Side-chain replacements in a nanobody against a sigma-54 factor interaction domain

Charged and polar groups give up water when a protein surface is covered, so a binder must offer them new partners while also fitting the nonpolar side chains between them. That was the problem posed by the target, a largely helical, charge-rich sequence from a Bacteroidota protein containing a sigma-54 factor interaction domain. All structures, and all verdicts on whether binding rose, fell or held steady, came from computation rather than measurement.

Target: MEYFLEIYSKKYKVPSKRLNASTLKRLEKHNWPGNIRELQHSVERAVIMSESSILQPSDFFLSPVEDSQSETISTSNMNLEETEKMLIRKVIDKHGGNISKAAKELGLTRASLYRRIEKYGI

Starting nanobody: QVQLVEYGGGSVQAGGYLRLSCVASGSLSRFINMGWYRQAPGKERELVASIIITGRTFYADSVKGRFTISRDNAKNTVYLQMNSLKPEDTAVYYCAAHEIDDDNGDYWGQGTQVTVSS

The predicted pose of the binder on its target:
Amino acid sequence: MEYFLEIYSKKYKVPSKRLNASTLKRLEKHNWPGNIRELQHSVERAVIMSESSILQPSDFFLSPVEDSQSETISTSNMNLEETEKMLIRKVIDKHGGNISKAAKELGLTRASLYRRIEKYGI
Amino acid sequence: QVQLVEYGGGSVQAGGYLRLSCVASGSLSRFINMGWYRQAPGKERELVASIIITGRTFYADSVKGRFTISRDNAKNTVYLQMNSLKPEDTAVYYCAAHEIDDDNGDYWGQGTQVTVSS
């Protein structure tokens, strides 16, 4: 775990990130069977998105269900949806409400971006 | 197909005000956003203000606090209230609208001249 924190902190030229004990315990309870890519992706996202030098459990949005396509997902999907909402809002704000430019940057059609705007109340 | 027509441009002294109107030939609910752009001679066209389908508004920093975009869905009209005008606001102002459906084109008005004299 700390190995990936060091790698991604150096890769993105940010201050070294750390874990507290509660975050480490949360990650140990999560099932990582054979899915080191999920671990790497979760760490990379946390390093990029966190503005704190100490990563919180919420910084590790764990979504084991994306590979399984299971309908048992709950908390992980809500955290992913919150991340998507924040990104969409940020990109729309960046382009001053120019939805065509925002959609292009997000890699979405205008119709797809419209559906997300409605879904998230943006 | 949709047509956009701008009204309300003209000449005014610095510190004055103008209200621009953009009348669409159809319902505004088909657009994911509408906006006002301006282009001064020799400069690039810049976004001045926009309003998205949810009603949120956005402004360029150079006009914040002075300009207000609004819409009247019953009249198929988007407005730009321009207060405390400066000579730097002199430009051709264009109304633009972007449909939800990606297959439809973007729509632009012909533009209306705004001139602010010192």

Residues are numbered sequentially along each chain, not by an antibody scheme. Replacements always refer to the nanobody, whose binding loops are CDR1, CDR2 and CDR3. Each trial was built on and compared with the best design so far, the current lead. Initially this was the starting nanobody, which could not be placed reliably on the target.

Trial 1. The CDR2 pair p.Ser50Asn/p.Phe58Val gave a predicted loss. It enlarged a polar side chain and removed an aromatic ring, but neither design had a trustworthy placement, so contacts could not explain the result.

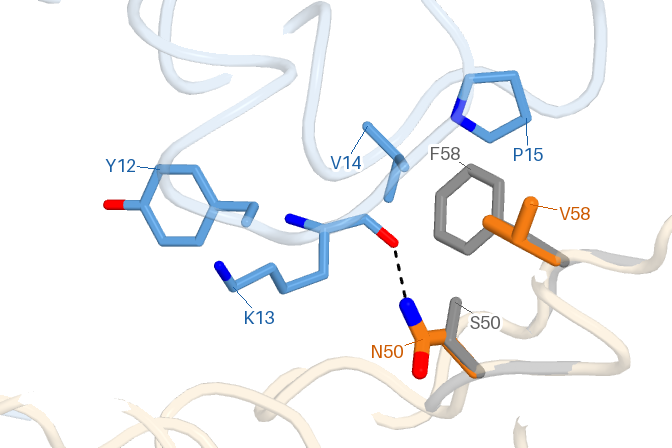
Superposed binders show p.Ser50Asn/p.Phe58Val near target Tyr12, Lys13, Val14 and Pro15, with old side chains gray, new ones orange and target residues blue. These views use one predicted model apiece and draw its polar contacts as dashes; the text goes by what most predictions agree on, which may be fewer bonds.

Trial 2. With p.Phe58Ser/p.Ile100Trp, the variant underperformed in silico. CDR2 lost a ring and CDR3 gained one, without establishing a dependable binding mode.

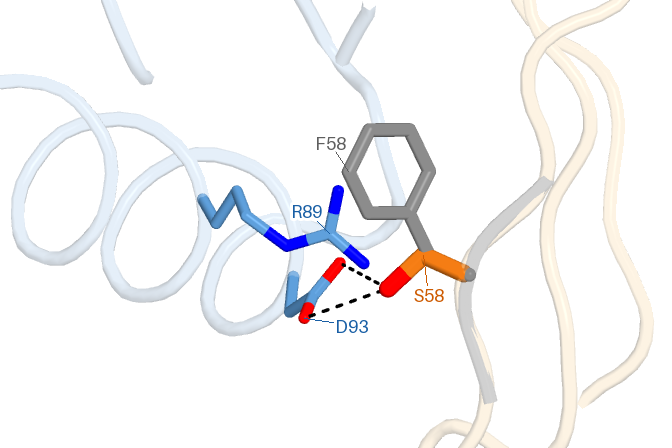
Superposed binders show p.Phe58Ser near target Arg89 and Asp93.

Trial 3. Introducing p.Asn33Leu/p.Ile53Leu was computed to be unfavorable. An amide in CDR1 became hydrocarbon and a branch point shifted in CDR2; the docking remained too uncertain to interpret.

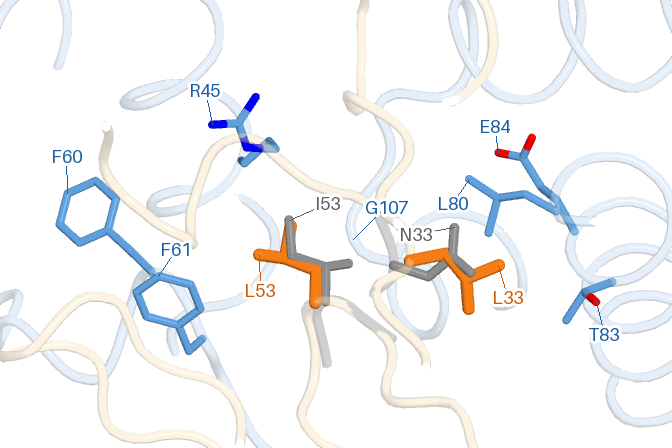
Superposed binders show p.Asn33Leu/p.Ile53Leu near target Arg45, Phe60, Phe61 and Leu80.

Trial 4. The combination p.Ile32Asp/p.Asp106Val was predicted to diminish binding. It effectively moved a negative charge from CDR3 to CDR1, and again no contacts could be assigned with confidence.

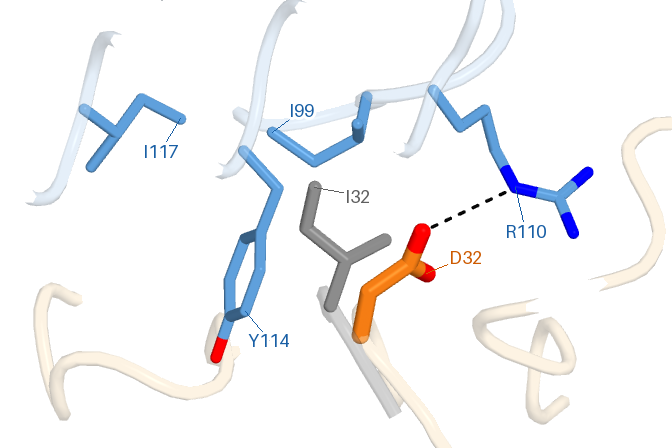
The replacement p.Ile32Asp is shown with target Ile99, Arg110, Tyr114 and Ile117.

Trial 5. For p.Phe58Lys/p.His98Gly, the result was a predicted loss. A positive charge in CDR2 and a flexible glycine in CDR3 left the orientation unresolved, and the starting nanobody remained the current lead.

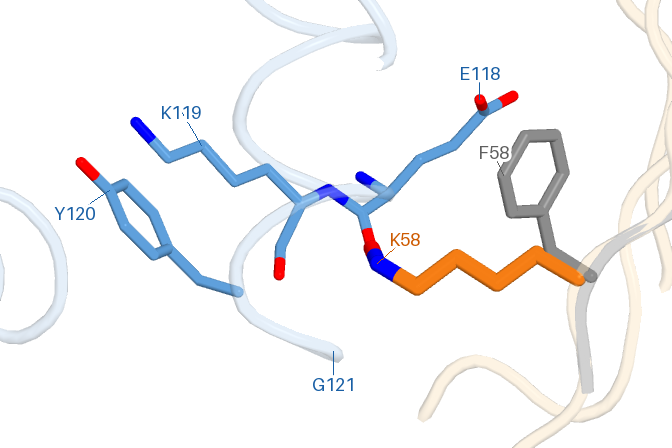
Superposed binders show p.Phe58Lys near target Glu118, Lys119 and Tyr120.

Trial 6. With p.His98Gln/p.Glu99Asp in CDR3, the modelled interface improved greatly. A defined binding mode emerged, in which Gln98 hydrogen-bonded to target Asn98, Ser100 and the backbone of target Ile99. The binder's Asp99 bonded through its own backbone to target Arg110. A flexible amide that both donates and accepts hydrogen bonds plausibly suited this polar patch, although the two replacements were not tested separately. Both were carried forward in the current lead.

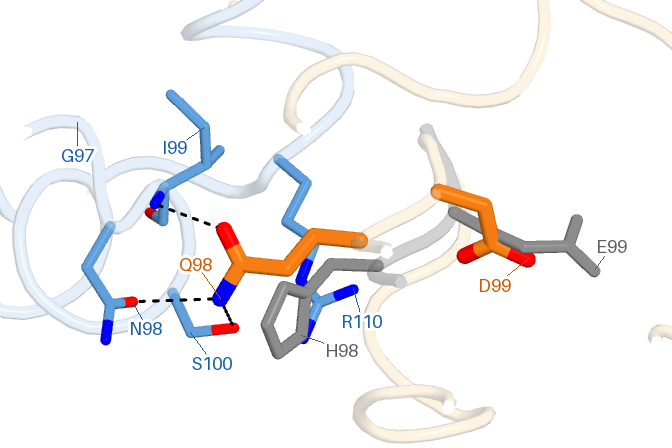
The pair p.His98Gln/p.Glu99Asp is shown with target Asn98, Ile99, Ser100 and Arg110.

Trial 7. The pair p.Ile32Leu/p.Phe58Leu produced a large predicted loss. Ile32 had rested against target Ile99, Arg110 and Tyr114, while Phe58 had covered target Ile92, Asp93, Gly96 and Gly97. The variant lost its reliable placement. Glycines leave backbone exposed, which a flat ring may have covered better than leucine, though altered branching at position 32 could also have mattered.

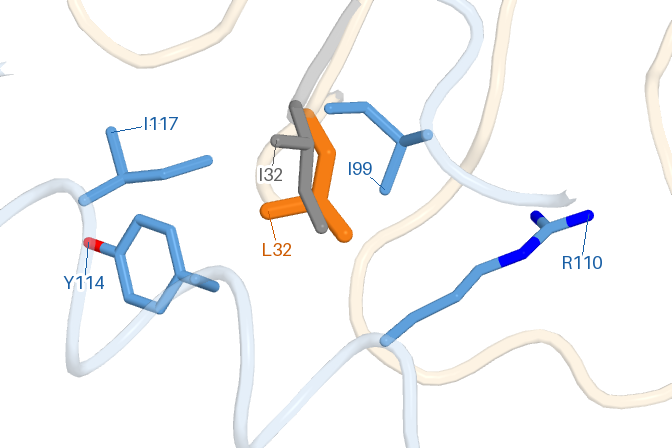
Superposed binders show p.Ile32Leu near target Ile99, Arg110, Tyr114 and Ile117.

Trial 8. After p.Asn33Gly/p.Asp106Gly, the modelled interface deteriorated. Asn33 had hydrogen-bonded to the backbone of target Gly97, and Asp106 had made a hydrogen bond to target Ser100 and a salt bridge with target Arg110. Neither glycine kept a steady contact. New packing of Ile52 against target Ile99 and Arg56 against target Ile122 apparently did not compensate.

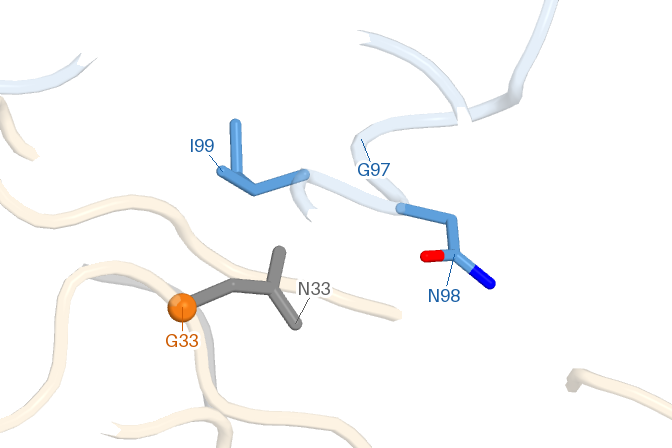
The replacement p.Asn33Gly is shown with target Gly97, Asn98 and Ile99.

Trial 9. In CDR2, p.Ile52Thr/p.Arg56Ile was computed to be strongly unfavorable. Ile52 had touched target Gly97, and Arg56 had formed a salt bridge with target Asp93 while lying against the like-charged target Arg89. Isoleucine removed that possible repulsion but could not form the bridge, and the binding mode became uncertain.

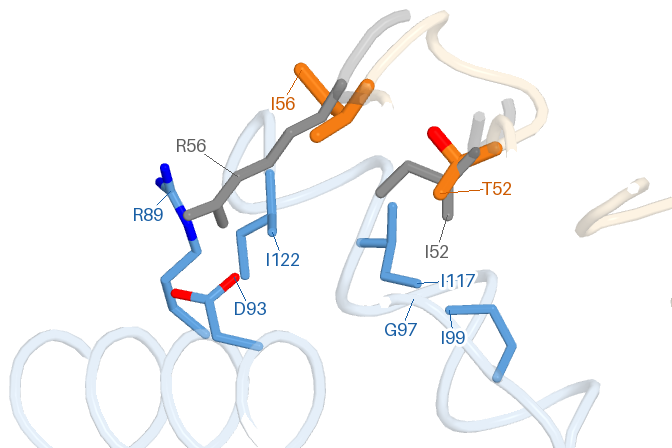
The pair p.Ile52Thr/p.Arg56Ile is shown with target Arg89, Asp93, Gly97 and Ile99.

Trial 10. The variant carrying p.Ile52His/p.Asp106Glu underperformed badly in silico. It could not be docked dependably, although glutamate preserved the charge that had faced target Arg110. Either its extra length or the polar ring introduced beside target Gly97 may have spoiled the fit.

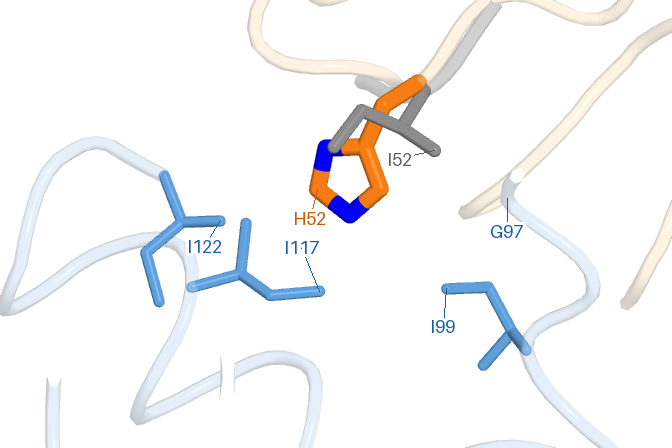
Superposed binders show p.Ile52His near target Gly97, Ile99, Ile117 and Ile122.

Trial 11. Combining p.Arg56Lys/p.Gln98Met was predicted to diminish binding sharply. No credible placement remained. Methionine resembled glutamine in size but lacked the amide that had bonded to target residues 98 to 100. Lysine kept a positive charge for target Asp93, but not arginine's forked, planar head.

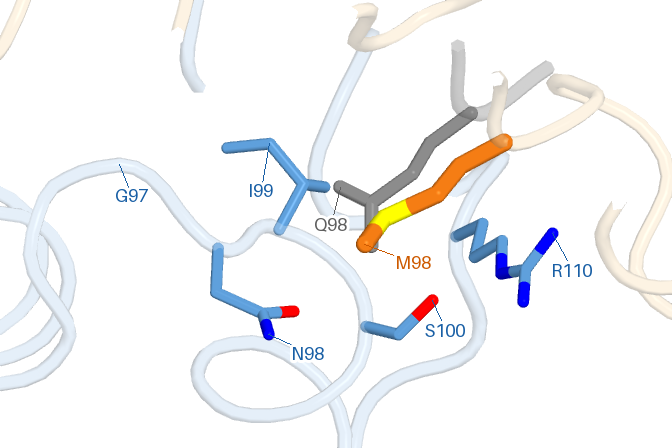
The replacement p.Gln98Met is shown with target Asn98, Ile99, Ser100 and Arg110.

Trial 12. The pair p.Phe58Trp/p.Asp101Tyr brought a large predicted gain. Trp58 preserved phenylalanine's packing and added a hydrogen bond to target Asp93, as its ring NH allows. Whereas Asp101 had only grazed target Arg110, Tyr101 nestled among target Tyr12, Glu44, Arg45, Ile48, Ala111 and Tyr114, a mixed pocket that plausibly suited a ring with a polar tip. In CDR1, Leu28 now reached target Phe4 and Ile7, and Arg30 hydrogen-bonded to target His41. The credit could not be divided, and both replacements joined the current lead.

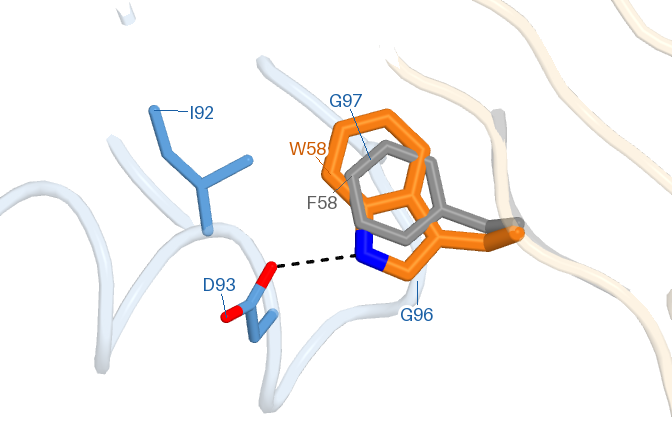
Superposed binders show p.Phe58Trp near target Ile92, Asp93, Gly96 and Gly97.

Trial 13. With p.Asn33Leu/p.Tyr101Ala, the modelled interface deteriorated severely. Leu33 touched target Gly97 but lost asparagine's hydrogen bond, and Ala101 vacated the pocket, merely brushing target Arg110. The recently gained Leu28 and Arg30 contacts vanished, suggesting that Tyr101 had helped seat CDR1. A new bond from Gln98 to the backbone of target Ser100 did not make up the difference.

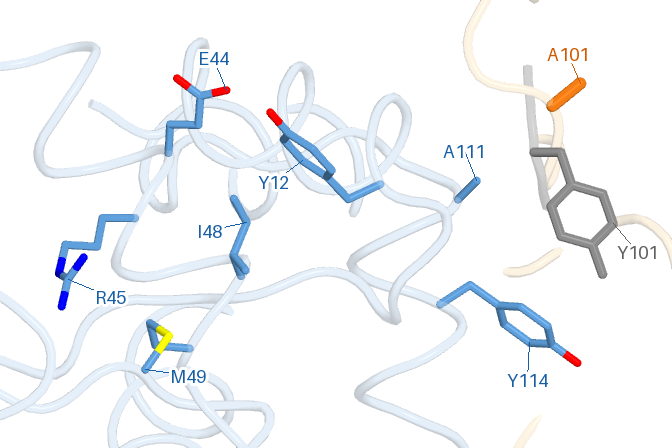
The replacement p.Tyr101Ala is shown with target Tyr12, Glu44, Arg45, Ile48 and Tyr114.

Trial 14. In CDR3, p.Gln98Trp/p.Asp102His caused a steep predicted loss. Asp102 had lain against target Tyr12, with its backbone bonded to target Arg110. The variant's orientation was unresolved; tryptophan may have been too bulky for Gln98's polar patch, or histidine may have disturbed the loop.

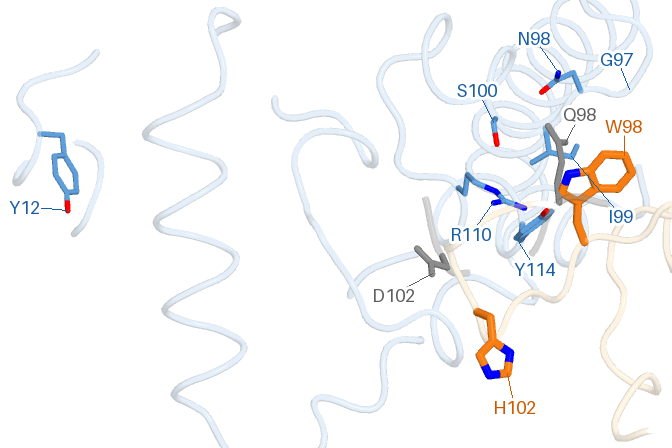
The pair p.Gln98Trp/p.Asp102His is shown with target Tyr12, Asn98, Ser100 and Arg110.

Trial 15. The double replacement p.Ile52Val/p.Arg56Val was computed to be highly unfavorable. No dependable binding mode survived. Because Ile52 had only skimmed target Gly97, Ile99 and Ile122, loss of Arg56's salt bridge with target Asp93 seemed the likelier cause.

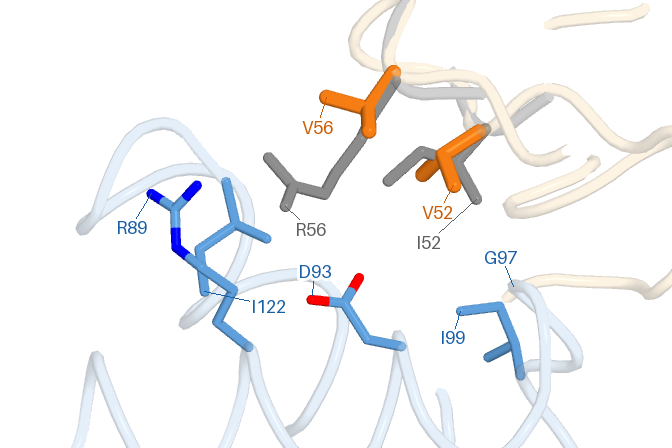
Superposed binders show p.Ile52Val/p.Arg56Val near target Arg89, Asp93, Gly97 and Ile99.

Trial 16. A large predicted loss followed p.Ile52Ala/p.Asp106Phe. Alanine shortened a lightly engaged side chain, while phenylalanine removed the carboxylate that had served target Ser100 and Arg110. The latter probably contributed to the loss of a reliable placement.

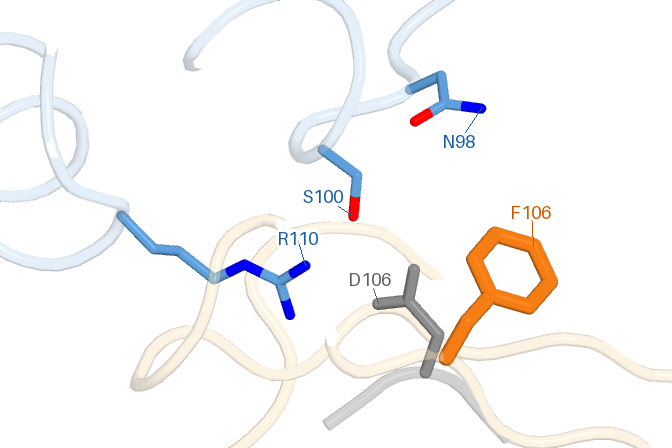
Superposed binders show p.Asp106Phe near target Asn98, Ser100 and Arg110.

Trial 17. With p.Gln98Phe/p.Asp99Glu, the design underperformed markedly in silico. Phe98 leaned on target Arg110 in place of glutamine's hydrogen bonds. In the current lead, Asp99 had formed a salt bridge with target Lys11 and a hydrogen bond to target Tyr12, despite nearby target Glu44; Glu99 kept only the backbone bond to target Arg110. Ile32 and Asn33 gained packing, but Leu28 and Arg30 lost contacts, suggesting that the binder had shifted.

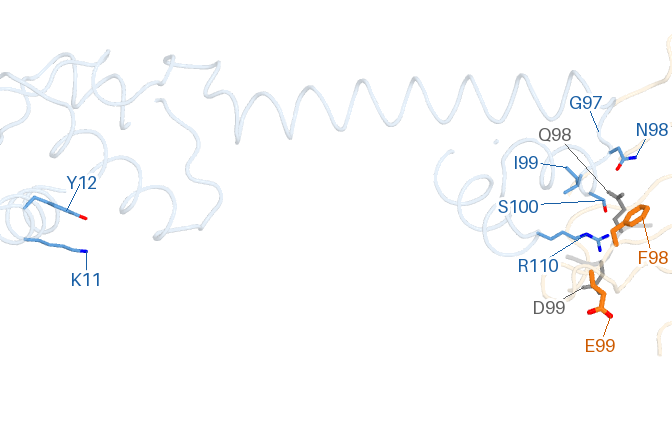
The pair p.Gln98Phe/p.Asp99Glu is shown with target Lys11, Tyr12, Asn98, Ser100 and Arg110.

Trial 18. The pair p.Arg30Lys/p.Ile52Leu left predicted binding essentially unchanged. Leu52 settled against target Ile99, Ile117 and Ile122, and Ile32 also reached target Ile117. However, Lys30 lost arginine's hold on target His41, Leu28 left target Phe4 and Ile7, and Asp99's salt bridge disappeared. Gains and losses apparently cancelled, and the current lead was retained.

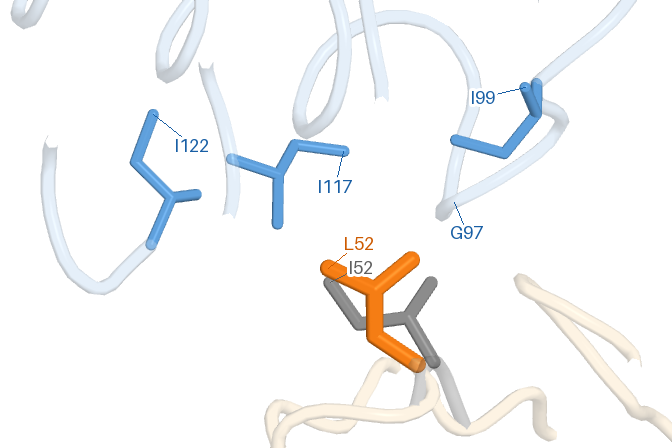
The replacement p.Ile52Leu is shown with target Gly97, Ile99, Ile117 and Ile122.

Trial 19. Introducing p.Asp99Pro/p.Asp102Phe was predicted to diminish binding. Pro99 kept the backbone bond to target Arg110 but lost the links to target Lys11 and Tyr12, and Phe102 found no lasting partner. Ile32 gained contact with target Arg110, while Leu28 and Arg30 again lost contacts. The aspartates may have helped hold CDR3 in position.

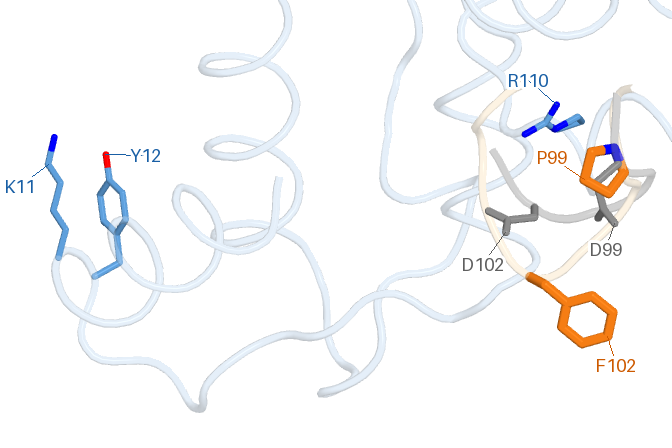
The pair p.Asp99Pro/p.Asp102Phe is shown with target Lys11, Tyr12 and Arg110.

The best design came from trial 12 and carried p.Phe58Trp/p.His98Gln/p.Glu99Asp/p.Asp101Tyr. It far outperformed the starting nanobody in silico, although its predicted interface was only moderately confident.

Final nanobody: QVQLVEYGGGSVQAGGYLRLSCVASGSLSRFINMGWYRQAPGKERELVASIIITGRTWYADSVKGRFTISRDNAKNTVYLQMNSLKPEDTAVYYCAAQDIYDDNGDYWGQGTQVTVSS

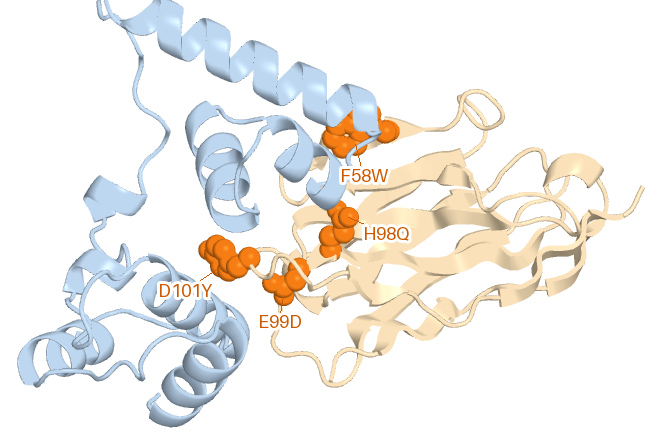
The whole complex is shown with the target pale blue, the binder pale orange and side chains differing from the start as orange spheres.

The predictions favored two aromatic anchors on the binder: tryptophan at 58, covering target Gly96 and Gly97 and bonding to target Asp93, and tyrosine at 101, in the pocket bordered by target Tyr12, Ile48 and Tyr114. They also favored closely matched polar partners: Gln98 for target residues 98 to 100, Asn33 for the target Gly97 backbone, Arg56 for target Asp93, Asp99 for target Lys11 and Tyr12, and Asp106 for target Ser100 and Arg110. That target arginine also engaged much of the CDR3 backbone. Branched hydrophobic residues suited the area around target Ile99, with isoleucine at binder position 32 and isoleucine or leucine at 52.

Because replacements came in pairs, these individual preferences remained inferences. On that basis, the predictions argued against removing either aromatic anchor, putting hydrophobic groups in place of the polar partners, or assuming that a side chain of the same charge but different length would serve equally well.